The target is a (2Fe-2S)-binding protein from Bacillales.

Target sequence: MPTITYLTSGKSIEVGTEANLLRTSIRHGGEVPFKCGGGLCGTCRVKVVEGRENLSKVMRKEVDRIGREQIEEGYRLACQTFVNGDVTLVWGTDAESLPQPASSTRLANGRESAQPLSR

Starting minibinder: NMLLRLIEVTELFTEAAEKGEKTEIYFKEYERIFKRAPELKIIMADATAEAFNENDDFKSDAEIARSIAIKLRKYLQ

Predicted complex (target, then binder):
């Protein structure tokens, strides 16, 4: 089963294929931002740090709303994006501090160590 | 009734998009609706997901917004 990781909020949820990123966030407390709930306003923008190949195709409306450059950097609109495999998402300040979606930007959990505890 | 308001705002959005008018003024109305009736967020997200799942890449913003409004109306009894 695909796992959606909403890394900015620290949530990770197993879902069925074709689960919608925003709908899943709302149902499970993922905390992806949105104002209008529709892909027409662009407020549900997330950056994909892993699993870009597991997402539904980029729609022309998405490019119109957030631009080709952001799409190439890994941004998607969660409200019109569906999953078919594991994906990890960030948004807001976390996304802005990541120049690439690649491994150097994988927010390491941790530390181990630090505590076998917990989270 | 906040569901009726949500539908109304989405239909106004649709009309503005059809005319090529600015639609950003409706974003505040959506914010107000979801603040007062947070349970409508999932209904809106469901309708939006269905509209985009059914759409092809040729649809205009207005056509998508109209589809969302139609799907929201299914929640009226």
């Amino acid at each position: 089963m695909p796992t959606i990781t909403y890394l900015t909020s620290g949530k990770s949820i197993e879902v069925g294929t074709e689960a919608n990123l925003l709908r899943t966030s709302i149902r499970h407390g993922g905390e992806v931002p949105f104002k209008c709930g529709g892909g027409l306003c662009g407020t549900c923008r997330v950056k994909v740090v892993e699993g870009r190949e597991n997402l539904s195709k980029v729609m022309r409306k998405e490019v119109d709303r957030i631009g080709r450059e952001q799409i190439e950097e890994g941004y998607r609109l969660a409200c019109q994006t569906f999953v078919n495999g594991d994906v990890t998402l960030v948004w807001g300040t976390d996304a802005e501090s990541l120049p690439q979606p690649a491994s150097s930007t994988r927010l390491a959990n941790g530390r181990e160590s630090a505590q076998p505890l917990s989270r | 009734n906040m569901l009726l308001r949500l539908i109304e705002v989405t239909e106004l959005f649709t009309e503005a998009a059809e005319k090529g008018e600015k639609t950003e003024i409706y974003f505040k109305e959506y914010e107000r609706i979801f603040k007062r009736a947070p349970e409508l967020k999932i209904i809106m997200a469901d309708a939006t997901a269905e509209a985009f799942n059914e759409n092809d890449d040729f649809k205009s913003d207005a056509e998508i917004a109209r589809s969302i409004a139609i799907k929201l109306r299914k929640y009226l009894q």

All the structures and binding outcomes here are computational predictions, and none has been measured.

The first mutant, K41L/T48H/D61W, is a much poorer predicted binder than the starting design. Originally, the binder's K41 lies against target I26 and F34, its T48 hydrogen-bonds to the backbone of target G37, and its D61 forms a salt bridge with target R65. The changes remove charges and add bulky rings, but the mutant cannot be placed reliably on the target, and no single change can be blamed. The starting design remains the template, the best design so far and the basis for the next mutant.

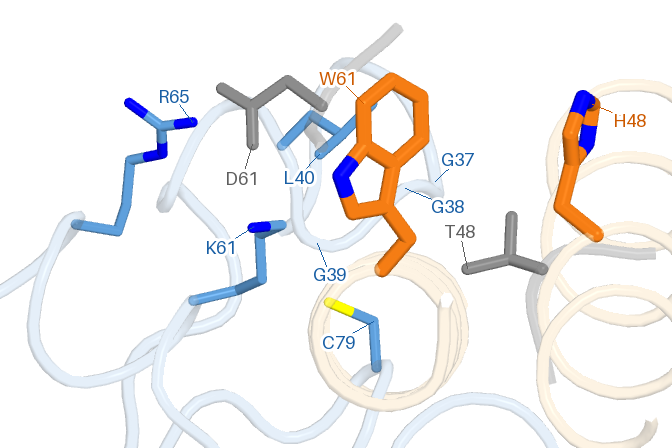
T48H and D61W, overlaid on the template's pose near target G37, G38 and R65, with old side chains in gray, new ones in orange and target residues in blue. Each close-up shows one of several predicted models, with close polar atoms joined by dashes; a bond that most other predictions lack is treated as absent in the text.

With N53R, predicted binding is stronger. The asparagine, on the binder's third helix, only grazes target F82. Arginine rests against that ring and reaches target E18, making a salt bridge with its side chain and a hydrogen bond to its backbone. Binder E50 also pairs with target R23. These gains seem to outweigh the cost of bringing a positive charge close to that same target arginine. The template now includes N53R.

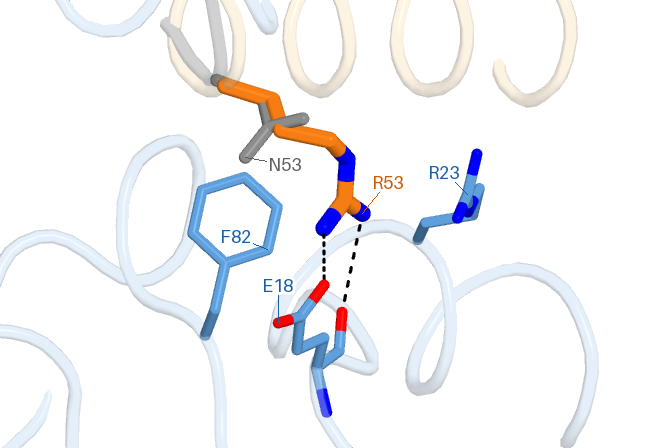
N53R beside target E18, R23 and F82.

T48G makes a poorer predicted binder. This third-helix threonine sits against target G37 and G38 and hydrogen-bonds to the G37 backbone, whereas glycine hardly reaches G38. Binder A45 and E50 also lose their contacts with target R23. In this particular template, the threonine may help hold the helix in position.

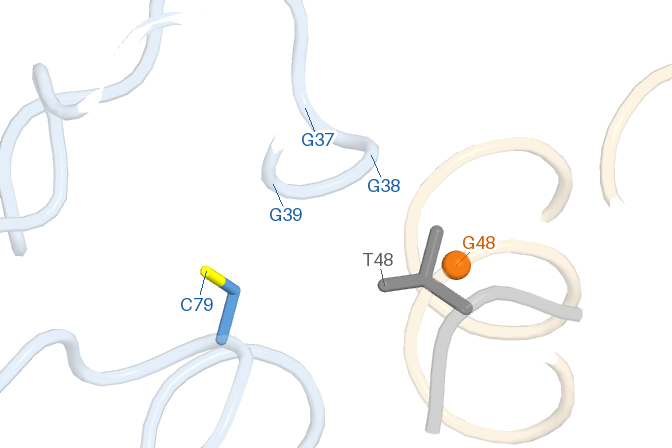
T48G beside target G37, G38, G39 and C79.

Predicted binding is much weaker for K41V. Valine touches target I26 and F34 just as the lysine does, but the binder shifts on the target. Along the third helix, T48 loses its hydrogen bond to target G37, A49 leaves target N20, and E50 parts from target R23. A short, branched side chain may be unable to meet the same neighbors without displacing the rest of the helix.

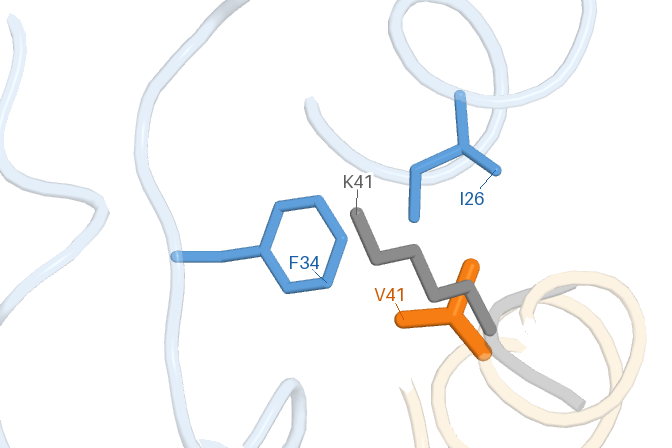
K41V beside target I26 and F34.

Y75E leaves predicted binding about the same. Neither tyrosine nor glutamate makes a lasting contact with the target from this spot on the fourth helix, which probably explains why such a large chemical difference matters so little. The template keeps Y75.

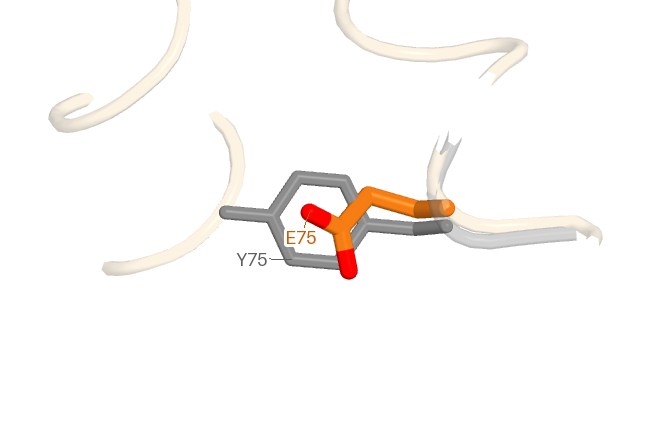
Y75E, with no target residue close enough to draw.

The mutant K41I/I42V/K59V is a far poorer predicted binder. In the template, K41 and I42 together cover target I26, R27 and F34, while the loop residue K59 hydrogen-bonds through its backbone to target K61. The mutant has no dependable docked arrangement. Replacing K41 is a plausible cause, given the K41V result, but the effects of the three changes cannot be separated here.

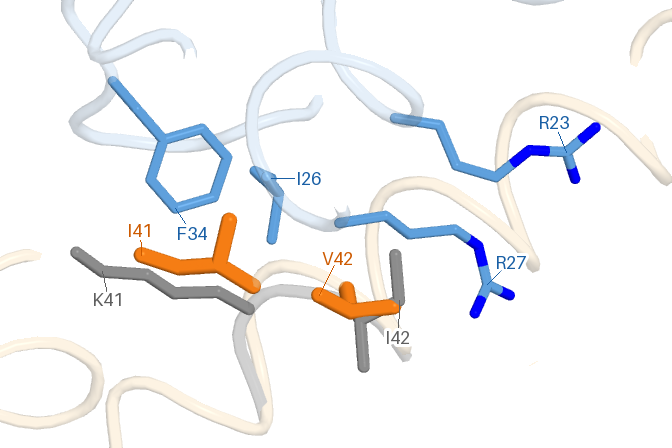
K41I and I42V, overlaid on the template's pose near target R23, I26, R27 and F34.

For F27V/M44I/A45K, predicted binding is much weaker. The template's F27, on the second helix, contacts target L40 and C41. On its third helix, M44 lies against target G37 and A45 against target R23. Shrinking the aromatic residue could cost hydrophobic contact, and a lysine could crowd and repel the target's arginine. Both ideas remain guesses, since the changes come together and the mutant's position on the target is uncertain.

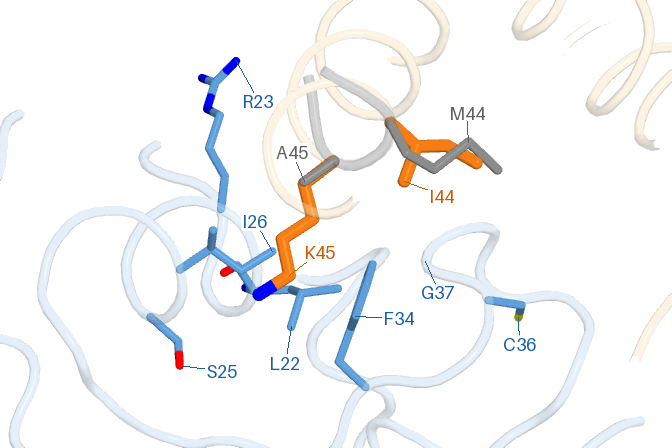
A45K and M44I, overlaid on the template's pose near target R23, I26, C36 and G37.

K41I on its own gives a much poorer predicted binder. Where lysine spans target I26 and F34, isoleucine meets L22, R23 and I26, and the binder settles differently. Its second helix gains contacts with target K35 and G37, but its I42 leaves target I26 and R27, and its M44 leaves target G37. Valine and isoleucine both branch close to the backbone, so the site may need lysine's length, flexibility or charge.

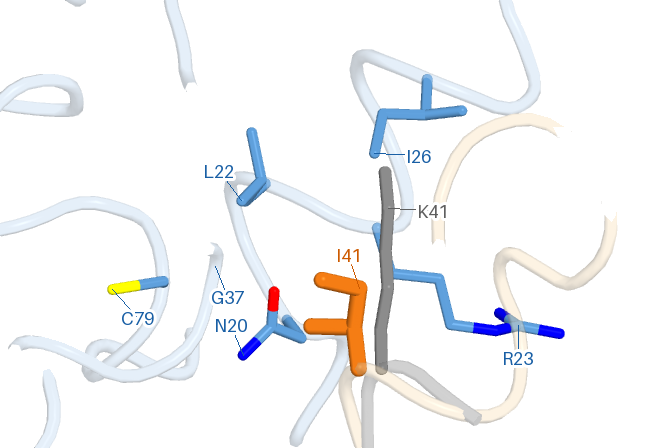
K41I near target L22, R23 and I26, with the template overlaid on the mutant's pose.

T48R weakens predicted binding. Arginine trades the threonine's hydrogen bond to the target G37 backbone for one to G38, and extends to target G39 and C79. Elsewhere, binder F34 moves from target C36 to G37, binder K41 loses target I26, and binder F52 loses target G39. Fitting a long side chain against this glycine-rich loop may disturb more than its new contacts repay.

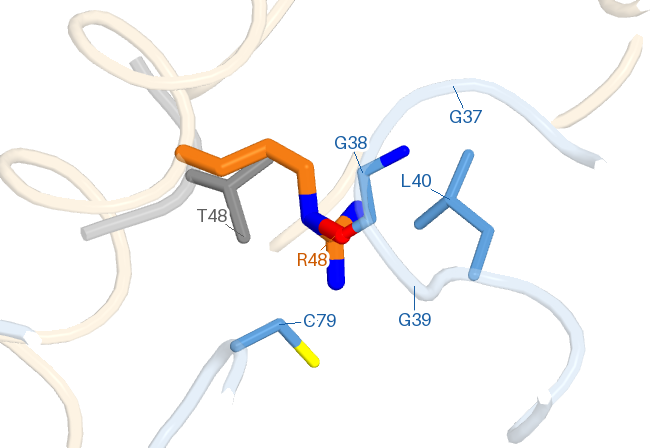
T48R beside target G37, G38, G39 and C79.

A45W is a far poorer predicted binder. The template's alanine sits directly against target R23, and with tryptophan there, no trustworthy complex emerges. The third helix probably passes too close to the target at this point to admit a large ring. That would also fit the earlier mutant containing A45K.

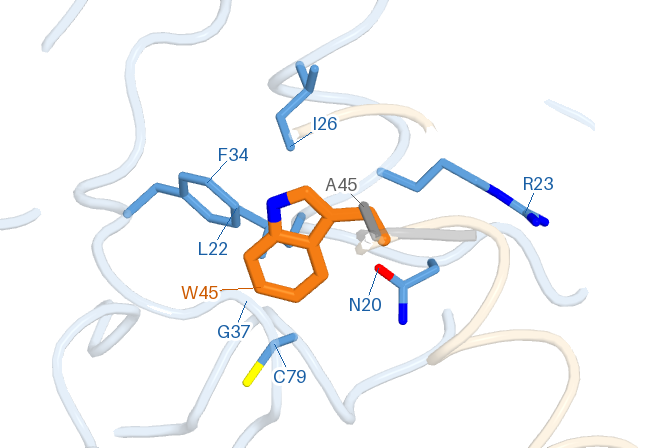
A45W, overlaid on the template's pose near target N20, L22, R23 and I26.

With D57L, predicted binding is weaker. This aspartate, in the loop between the binder's third and fourth helices, touches target R60 and hydrogen-bonds to its backbone. Leucine lies against target K57 and M59 instead, and binder R53 loses its hydrogen bond to target E18. An acidic side chain that can accept hydrogen bonds likely suits this positively charged stretch better than a hydrocarbon does.

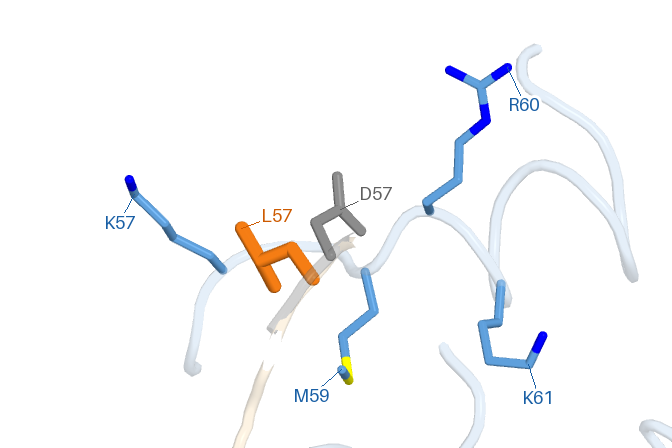
D57L beside target K57, M59, R60 and K61.

R53V yields a poorer predicted binder. Valine still touches target F82, but it cannot supply the arginine's salt bridge or hydrogen bond to target E18. Binder A49 and E50 also lose target N20 and R23, respectively. Contact with the aromatic ring alone appears insufficient to match arginine.

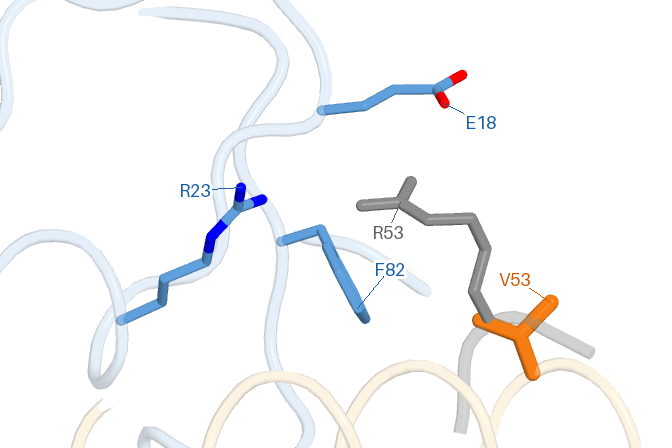
R53V beside target E18, R23 and F82.

Reversing the charge with R53E also weakens predicted binding. Glutamate stays against target F82 and forms a salt bridge with target R23, but the links to target E18 disappear, as does binder E50's own bridge to R23. The new ion pair may therefore merely replace an existing one. Taken together, the residues tried at position 53 suggest that reaching target E18 is what sets arginine apart.

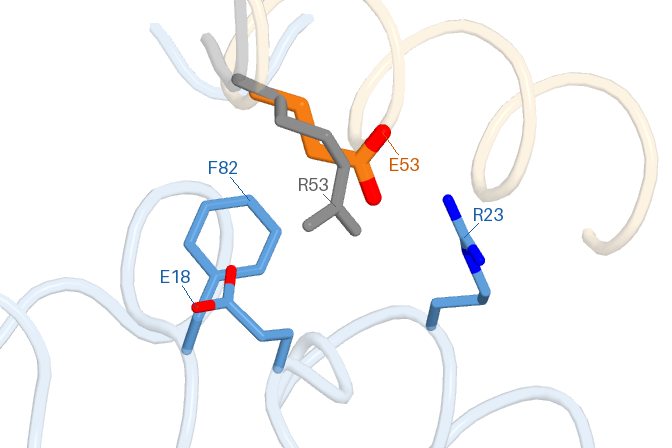
R53E beside target E18, R23 and F82.

The F13I mutant is a poorer predicted binder. Phenylalanine reaches from the binder's first helix to target L40, while the shorter isoleucine has no consistent contact with the target. Other contacts rearrange too, with binder F34 losing target C36 and binder A49 losing target N20. The ring may both cover the target's leucine and support the neighboring helices.

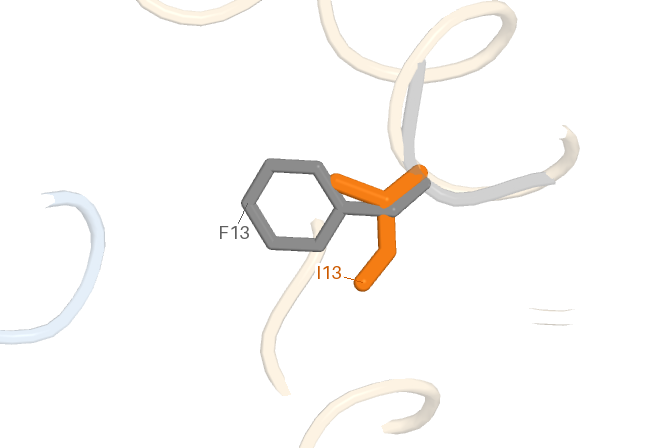
F13I, with the template overlaid on the mutant's pose and no target residue close enough to draw.

F34W strengthens predicted binding. The binder's phenylalanine, on the second helix, lies against the target's F34, K35 and C36. Tryptophan keeps the contact with target F34 and adds a hydrogen bond to the backbone of target K35, presumably through the ring NH that phenylalanine lacks. Binder F27 also gains target K35, and binder D56 gains target K57. The bridge from binder E50 to target R23 is lost, so it appears dispensable. F34W joins N53R in the template.

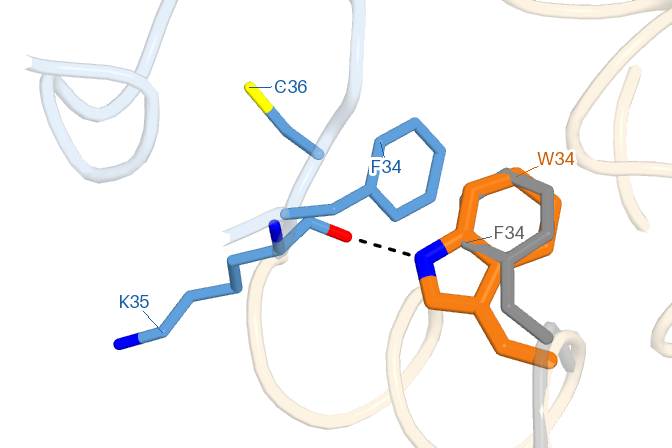
Binder F34W beside target F34, K35 and C36.

A49Y produces a much poorer predicted binder. Tyrosine keeps this third-helix alanine's contacts with target N20 and F82 and adds R23, while binder T48 loses target C79 and binder D56 loses target K57. These modest differences do not explain so large a drop, although the ring may be crowding a space suited to a methyl group.

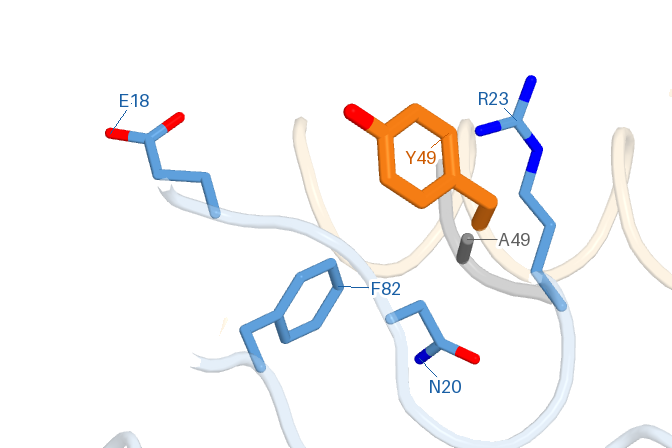
A49Y beside target E18, N20, R23 and F82.

T48G, made this time on the template containing W34, is a better predicted binder. Glycine again gives up the hydrogen bond to target G37 and only brushes G38. Now, though, binder M44 gains target G38 as well as C36, and binder F52 regains target G39, suggesting that the helix nestles closer to the loop. The two T48G mutants differ only by F34W, so the value of this change depends on the residue at binder position 34. G48 is carried forward.

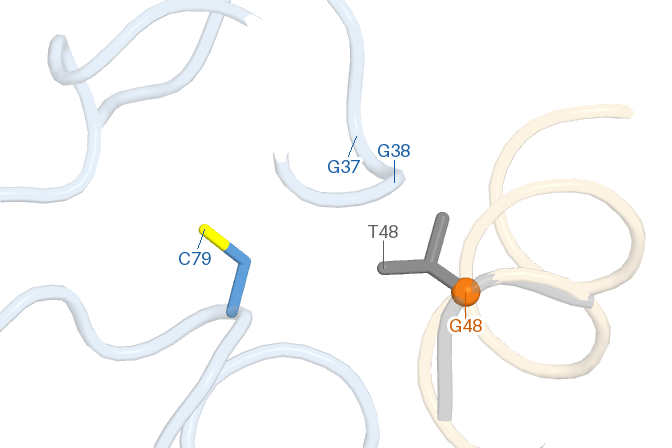
T48G beside target G37, G38 and C79.

Predicted binding is much weaker with I68M. Either side chain reaches target G38 from the fourth helix, but in the mutant, binder M44 loses target G37 and G38, and binder F27 loses target K35. Gains elsewhere, including a salt bridge from binder E31 to target K35, do not compensate. The more rigid isoleucine may help organize the binder's surface around the glycine-rich loop.

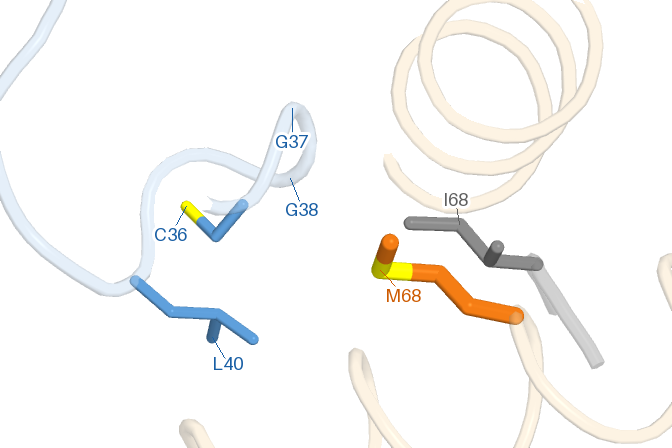
I68M beside target C36, G37, G38 and L40.

The mutant Y30F/I64L/A65G is a better predicted binder. On the second helix, F30 retains the tyrosine's contact with target C36 and adds L40. On the fourth, L64 keeps target L40 but lets go of K61, and G65 has only a glancing contact with target L40, where alanine rested against it. Binder F52 picks up target K61, and binder K41 regains target I26. The hydrophobic surface around the target's leucine may fit better, though no individual change can take the credit. All three enter the template.

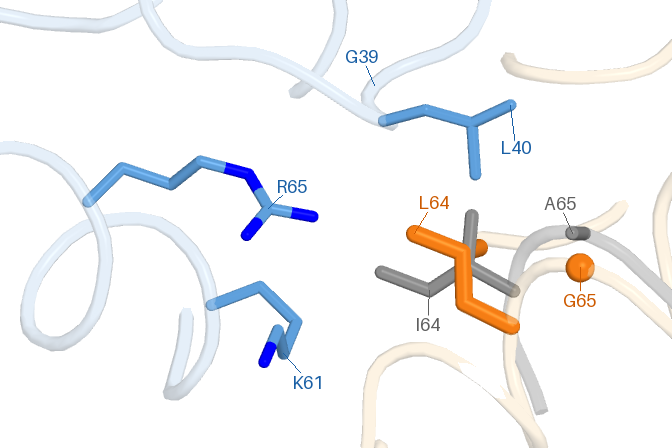
I64L and A65G beside target G39, L40, K61 and R65.

The best design overall carries Y30F/F34W/T48G/N53R/I64L/A65G and is a far better predicted binder than the starting design, with a confidently modelled interface.

Final sequence: NMLLRLIEVTELFTEAAEKGEKTEIYFKEFERIWKRAPELKIIMADAGAEAFRENDDFKSDAELGRSIAIKLRKYLQ

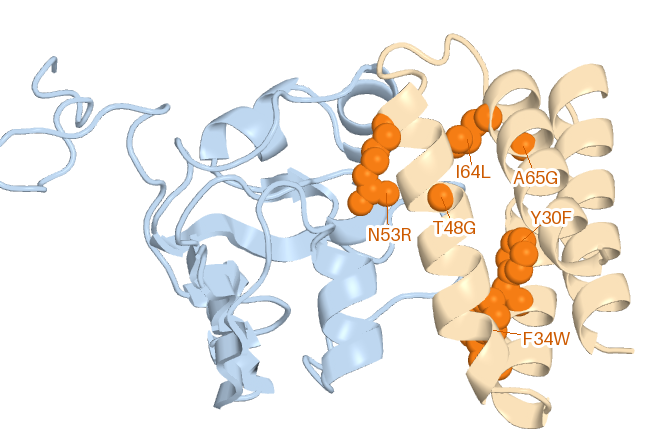
The final complex, with the target in pale blue, the binder in pale orange and the side chains that differ from the start as orange spheres.

The predictions favor a binder that wraps the target's loop from F34 to C41 in a close-fitting, mostly hydrophobic surface. Binder F13, F27, F30, L64 and I68 gather around target L40, while binder M44 and F52 cover the adjacent glycines. In the binder, phenylalanine is preferred to isoleucine at 13, and isoleucine to methionine at 68. Position 34 favors tryptophan, which offers both an aromatic face and a hydrogen bond to the target's backbone.

Along the binder's third helix, the predictions favor small residues where the target comes close: alanine at 45 and 49, and glycine at 48 once W34 is present. On either side they favor long, positive side chains, with K41 lying across target I26 and F34, and R53 resting on target F82 while hydrogen-bonding to the backbone of target E18. Further along, binder D56, D57 and D61 form salt bridges with the target's basic stretch of K57, R60, K61 and R65, although only D57 is tested on its own.

The binder changes to avoid, by these predictions, are bulky residues at 45, 48 or 49, valine or isoleucine at 41, leucine in place of the aspartate at 57, and side chains at 53 that give up the link to target E18.